# Fitting a minibinder to the mRNA interferase RelE/StbE

An arginine stands out on the helical face of this target, offering a binder both a positive charge and a long stem to lean against. The protein is the mRNA interferase RelE/StbE from Bacillales, or possibly one domain of it, and its partner was a 94-residue minibinder. The structures and binding effects described here, however plausible, were computed and never measured.

Target sequence: MEKIDQINELLEPFNVIVYFSKESFDDLSSYDKNQQEKIIALIIRRGMTGPLIKPQGIGEPLRDELKGFTKIKPKNMALRIVYRPVIHDKIIRMEIIAIGPRDKEKVYRLAAKRLQSFDQ

Starting binder: DEIERAIAGSSDEEREKVIDRPKFLIRIMVLILNENDDDDIGDETRAMIRPVDDFLSSRYSEAEKLAESGNFDPFLRVFRRILREFFRVMKRLR

Predicted complex (target, then binder):
């Protein structure tokens, strides 16, 4: 998708690439254009400031089935972006698994359910 | 670069398509700098971003006007300045 290519263009100098699964791309696409752009900006900013899990980056680790994953939680939006940072050579991949409302841990349950097909 | 080459050899419709990518990137860069509410960044980072945010906000308006009036060469110059200043600041953050 052209938007993903543009995200990765901005992140190239930071040795970061962003990957969306079909499901997480559908999540992004379900938001209106203004919200999509805000979500994209948050992903890019995380990639530029420290996409790894603490202490190597700024990501708070998730627990249980989502061990190895972290999240971006914008203050003014009622959603969370769940991704897994994976180091491959000198490049960090931000593997986005789910974007969804923060209420009642819905996004985390969705992410856990998607894990079965995420590594294909 | 590839964008400038495409403009030189293209129709006006193709030229407008070529600048869609820079326009999108400028908008994203503005949003990255203007989303100061992210709990993940601290006050020191916000203070380093603020001067660039002011610069990019004024240049974003200038770039949009240039693109709308078909002034693509000046638009690309403004775009390159925005890109350079944005990465200068963001590289200092990490």
């Amino acid at each position: 998708m052209e938007k993903i290519d543009q995200i990765n263009e901005l992140l190239e100098p930071f040795n970061v690439i962003v990957y969306f699964s079909k499901e997480s791309f559908d999540d992004l696409s379900s938001y209106d254009k203004n919200q999509q752009e805000k979500i994209i900006a948050l992903i890019i900013r995380r990639g530029m400031t420290g996409p790894l899990i603490k202490p190597q980056g700024i990501g708070e680790p998730l627990r249980d089935e989502l061990k190895g994953f972290t999240k971006i939680k914008p203050k003014n939006m009622a959603l969370r972006i769940v991704y897994r940072p994976v180091i491959h050579d000198k490049i960090i991949r931000m593997e986005i698994i789910a974007i969804g409302p923060r209420d009642k841990e819905k996004v985390y349950r969705l992410a856990a359910k998607r894990l079965q097909s995420f590594d294909q | 670069d590839e964008i400038e080459r495409a403009i030189a050899g293209s129709s006006d419709e193709e030229r407008e398509k070529v600048i869609d990518r820079p326009k999108f990137l400028i908008r994203i860069m503005v949003l990255i700098l203007n989303e100061n509410d992210d709990d993940d960044i601290g006050d020191e980072t916000r203070a380093m971003i603020r001067p660039v945010d002011d610069f990019l906000s004024s240049r974003y308006s200038e770039a949009e006007k240039l693109a709308e009036s078909g002034n693509f060469d000046p638009f690309l110059r403004v775009f390159r300045r925005i890109l350079r200043e944005f990465f200068r600041v963001m590289k200092r953050l990490r």

At the outset, the binder's second helix lay across the target's Q6, L10, E37, A41 and that arginine, R45. An acidic stretch at the end of the helix reached the target's K75 and N76, while the binder's fourth helix covered a nonpolar patch formed by P13, F14 and M48.

## 1. Position 87

The first variant, F87→T, was predicted to enhance binding greatly and became the current lead. In the fourth helix, the phenylalanine had touched the target's L10, P13 and F14. Threonine gave up L10 but kept the other two. Since less contact did better, the ring may have been too bulky for the helix to settle comfortably.

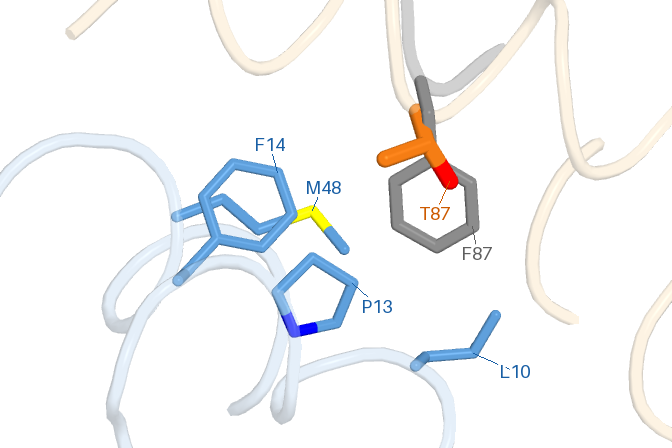
F87→T beside the target's L10, P13, F14 and M48, with the old side chain gray, the new one orange and target residues blue. Dashes in these pictures mark polar contacts in a single prediction; the text follows the consensus of the predictions, so the two can differ.

## 2. Positions 22, 25 and 36

Against the current lead, the predicted outcome for P22→R, L25→Q and N36→F was a gain, and all were carried forward. Along the second helix, R22 made a salt bridge with the target's E9 where proline had no steady contact. Q25 stayed against the target's L10, as leucine had, and added hydrogen bonds to E9 and the backbone of Q6. F36 newly leaned on the target's R45. Any of these could have helped.

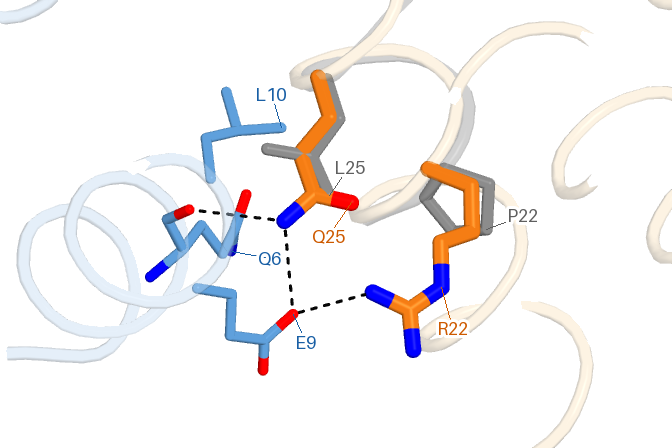
L25→Q and P22→R near the target's Q6, E9 and L10.

## 3. Positions 28, 31 and 36

I28→Q, L31→F and F36→V gave a probably weaker binder in the model and were dropped. Glutamine traded isoleucine's contact with the target's L10 for backbone hydrogen bonds to E37 and A41, perhaps a poor bargain on a partly greasy surface. F31 lost the target's K38, while V36 touched L42 and hydrogen-bonded to R45 through backbone.

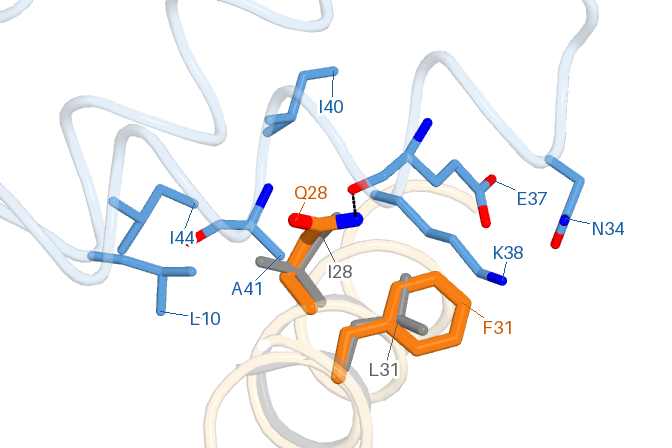
I28→Q and L31→F with the target's L10, E37, K38, I40 and A41.

## 4. Positions 32, 86 and 94

I32→V, F86→E and R94→L were predicted to reduce binding, so the current lead stood. The pose shifted. Valine retained isoleucine's contacts with the target's A41, I44 and R45 and added M48. Glutamate, however, left M48 for P13, and L94 lost the arginine's hold on the target's F14. These losses at the nonpolar patch seemed the likelier cause.

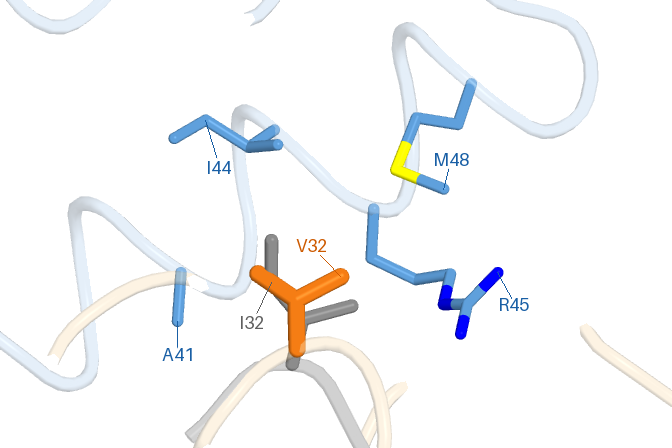
I32→V among the target's A41, I44, R45 and M48.

## 5. Positions 24, 32 and 35

The computed outcome for F24→W, I32→V and E35→V was a gain, making this the current lead. Tryptophan kept phenylalanine's contacts with the target's K3, Q6 and I40, reached I7, and hydrogen-bonded to E37, something a phenyl ring cannot do. V35 added nonpolar contact with the target's A41 and R45, while V32 kept isoleucine's partners. The binder's R21 also picked up the target's E2. Having appeared in both a loss and a gain, I32→V probably decided neither.

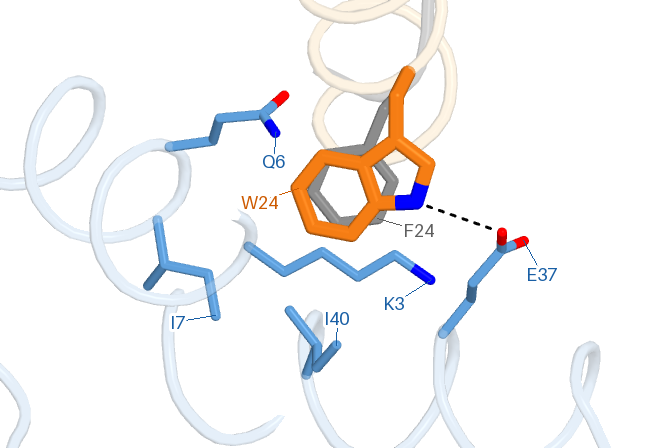
F24→W with the target's K3, Q6, I7, E37 and I40.

## 6. Positions 25, 39 and 90

Q25→D, D39→I and M90→L made a much poorer binder by prediction and were discarded. Aspartate lost glutamine's hydrogen bonds and put a negative charge beside the target's E9, a likely source of repulsion. I39 gave up the salt bridge to the target's R45, whereas L90 preserved methionine's contacts with F14 and M48.

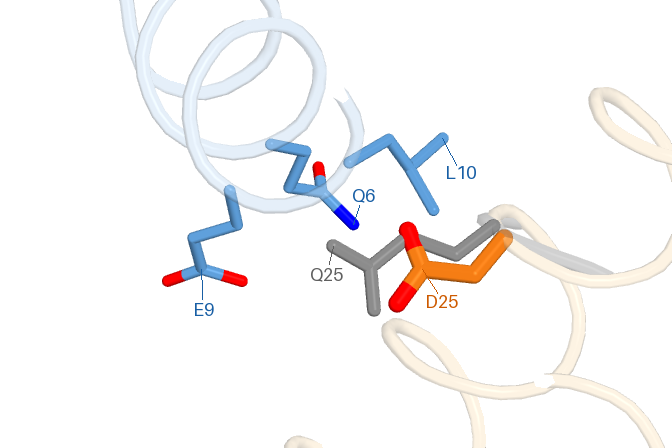
Q25→D beside the target's Q6, E9 and L10.

## 7. Positions 32, 86 and 94

V32→Q, F86→D and R94→K were expected to reduce binding sharply and were not kept. Glutamine lost valine's contact with the target's I44, and aspartate only grazed M48, where phenylalanine had rested. Both put polar groups against nonpolar surface, which plausibly explains the result. Position 94 remained peripheral.

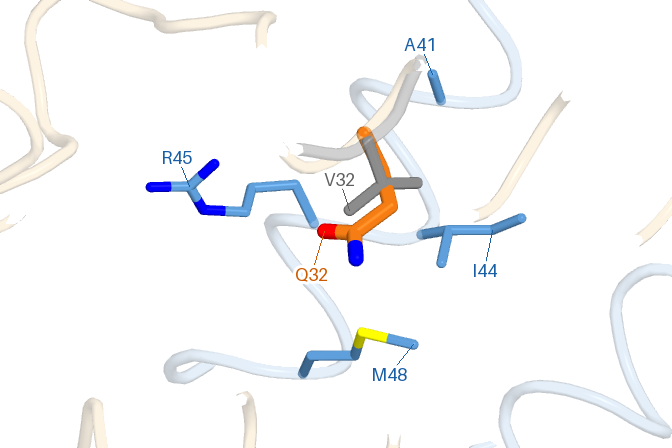
V32→Q with the target's A41, I44, R45 and M48.

## 8. Position 31

Compared with the current lead, L31→Q was a predicted wash, and leucine stayed. Leucine had rested on the target's E37; glutamine merely brushed E37, K38 and A41, and the binder's W24 lost its hydrogen bond. Neither that bond nor the leucine appeared essential.

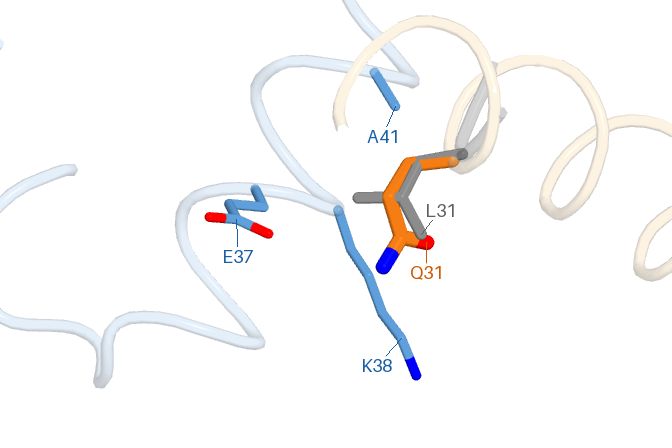
L31→Q near the target's E37, K38 and A41.

## 9. Positions 38, 63 and 83

D38→E, A63→L and L83→F were probably neutral in the model and were not adopted. Like aspartate, E38 engaged the target's N76, now through backbone hydrogen bonds that extended to K75. F83 reached the target's L10 and P13, which leucine had scarcely approached, and position 63 stayed outside the interface. The added contacts brought no evident benefit.

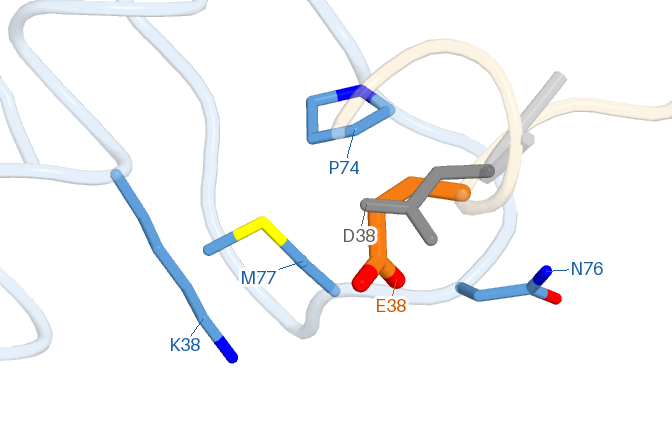
D38→E with the target's K38, P74, N76 and M77.

## 10. Positions 21, 39 and 94

R21→Q, D39→V and R94→Q were predicted to do little to binding, leaving the current lead in place. Q21 replaced the salt bridge to the target's E2 with a hydrogen bond. V39 exchanged its bridge to the target's R45 for contact with I58, and Q94 settled against F14. Both bridges looked replaceable, though a new one from the binder's D37 to the target's R46 may have compensated.

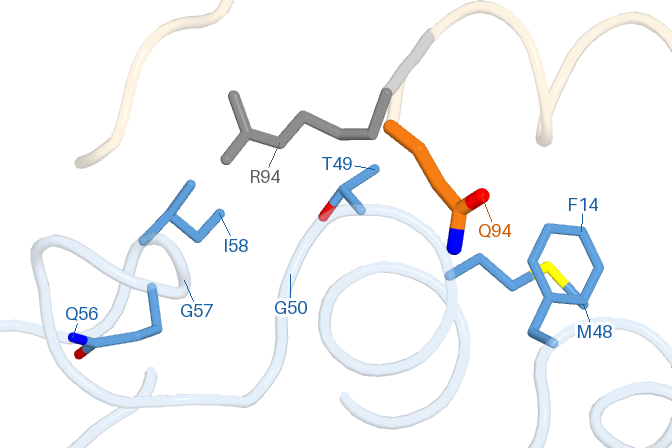
R94→Q near the target's F14, M48, T49 and I58.

## 11. Positions 21, 25 and 86

The predicted outcome for R21→M, Q25→R and F86→M was a heavy loss, and the variant was rejected. The old side chains had engaged the target's E2, Q6, E9, L10 and M48. The new binder could not be placed reliably, so contacts offered no explanation.

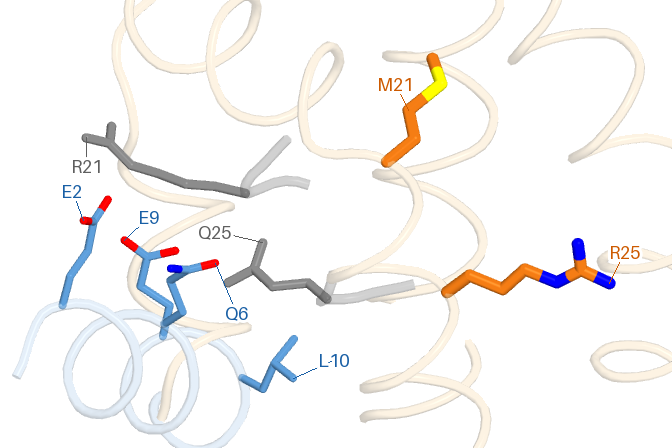
Q25→R and R21→M, laid onto the earlier design's pose, near the target's E2, Q6, E9 and L10.

## 12. Positions 27, 32 and 36

R27→Y, V32→E and F36→E gave what was modelled as a far weaker binder and were set aside. The pose was different: Y27 lay against the target's Q6 and L10, whereas arginine had bridged to E37. Both glutamates lost their predecessors' nonpolar contacts around the target's R45. Offering that arginine opposite charges apparently could not make up for the rest.

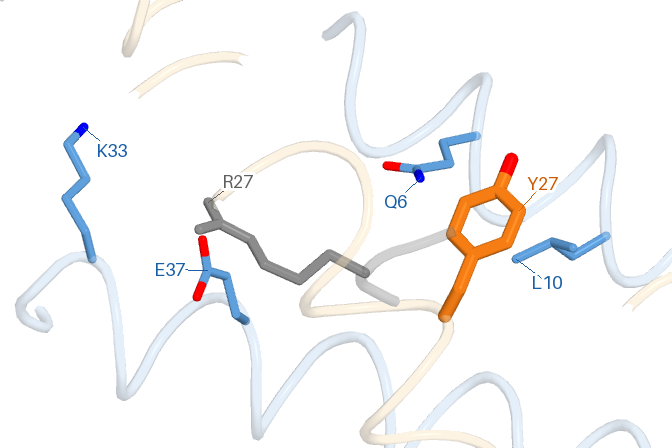
R27→Y with the target's Q6, L10, K33 and E37.

## 13. Positions 38, 39 and 86

D38→V, D39→E and F86→Q were predicted to weaken binding severely and went no further. V38 lost the hydrogen bond to the target's N76, and E39, though still acidic, lost the bridge to R45; both only skimmed K75. Q86 left the target's M48. With both helices affected, blame could not be assigned.

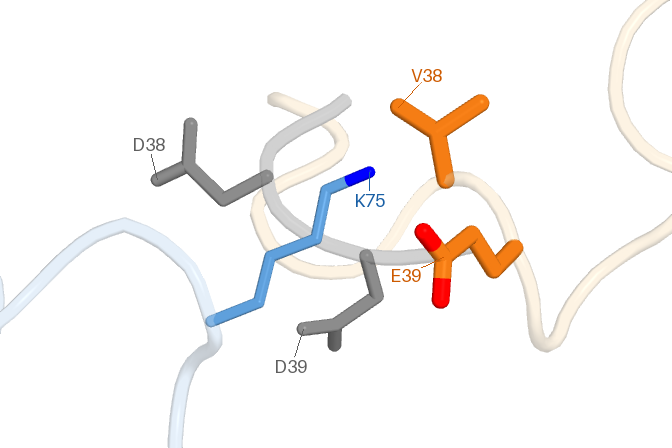
D39→E and D38→V near the target's K75, with the old binder laid onto the new pose.

## 14. Positions 27, 91 and 94

Relative to the current lead, R27→K, K91→N and R94→Y came out as a computed loss and were dropped. Lysine preserved the bridge to the target's E37, and tyrosine improved contact with M48 and T49. N91 kept the target's F14 but lost P13, possibly for want of lysine's long stem. The contacts explained this result only weakly.

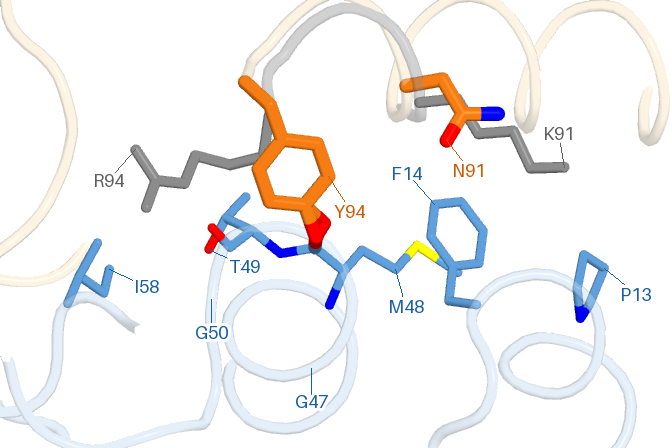
R94→Y and K91→N with the target's P13, F14, M48 and T49.

## 15. Positions 29, 38 and 90

M29→E, D38→N and M90→F yielded a much worse predicted binder and were not retained. E29 still touched the target's L10, but set a charge against its hydrocarbon. N38 lost the target's N76, while F90 kept F14 and M48. The binder's Q25 also slipped off the target's Q6, suggesting that the disturbance spread along the helix.

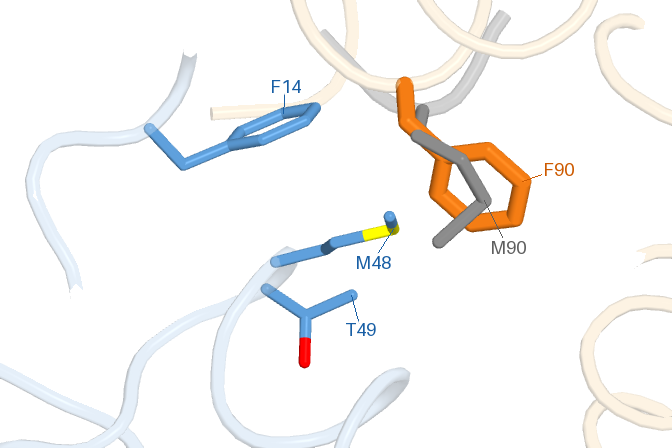
M90→F against the target's F14, M48 and T49.

## 16. Positions 22, 38 and 40

R22→I, D38→L and D40→L were expected to reduce binding, and the current lead remained. The old residues had made polar links to the target's E9, N76 and K75, respectively. None of their replacements held a steady contact, as might be expected of greasy side chains facing polar partners.

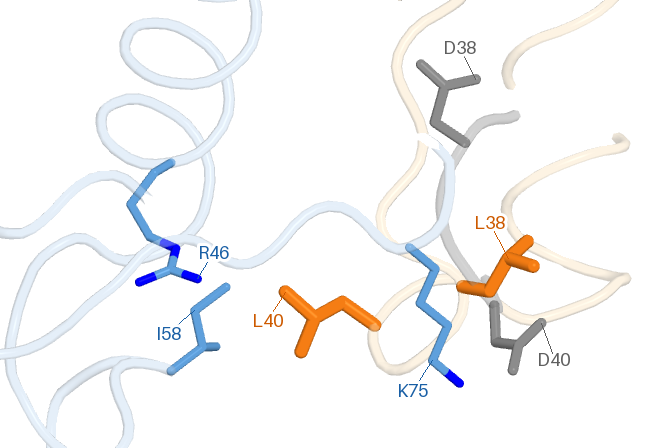
D40→L and D38→L near the target's R46, I58 and K75, with the old binder laid onto the new pose.

## 17. Position 21

The predicted outcome for R21→F alone was a loss, so arginine stayed. Phenylalanine touched the target's E2 and Q6 but could not replace the salt bridge to E2. Given that glutamine had been tolerated alongside other changes, this position seemed to need a hydrogen-bond donor more than a charge.

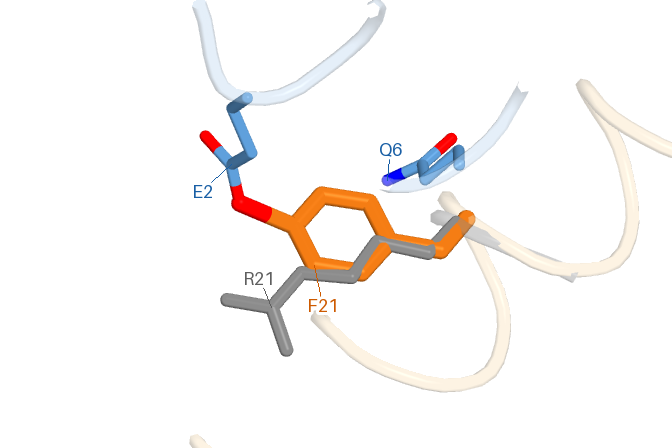
R21→F beside the target's E2 and Q6.

## What this target wants

The best design was variant 5, carrying F87→T, P22→R, L25→Q, N36→F, F24→W, I32→V and E35→V. It was predicted to bind far better than the start, with a confidently modelled interface.

Final binder: DEIERAIAGSSDEEREKVIDRRKWQIRIMVLVLNVFDDDDIGDETRAMIRPVDDFLSSRYSEAEKLAESGNFDPFLRVFRRILREFTRVMKRLR

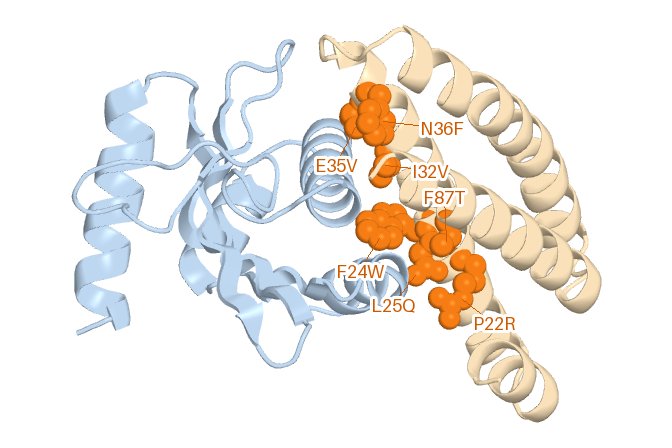
The final complex, with the target pale blue, the binder pale orange and side chains that differ from the start as orange spheres.

The predictions favored a nonpolar center with polar edges, though most changes came in groups, leaving individual roles inferred. In the center, the binder's W24, I28, M29, V32, V35 and F36 covered the target's I7, L10, I40, A41, I44 and R45. At the target's P13, F14 and M48, the predictions favored a small threonine at binder position 87, flanked by F86, M90 and K91.

At the edges, they favored hydrogen-bond donors at binder positions 21, 22 and 25 for the target's E2, Q6 and E9, and an acidic side chain at 38 near N76. The binder's R27, D39 and D40 supplied salt bridges, although position 39, like 31, tolerated some change.

The predictions argued against an acid facing the target's E9, polar residues at binder positions 28, 29, 32 or 86, phenylalanine at 21 or 87, and greasy replacements for the polar links at 22, 38 and 40.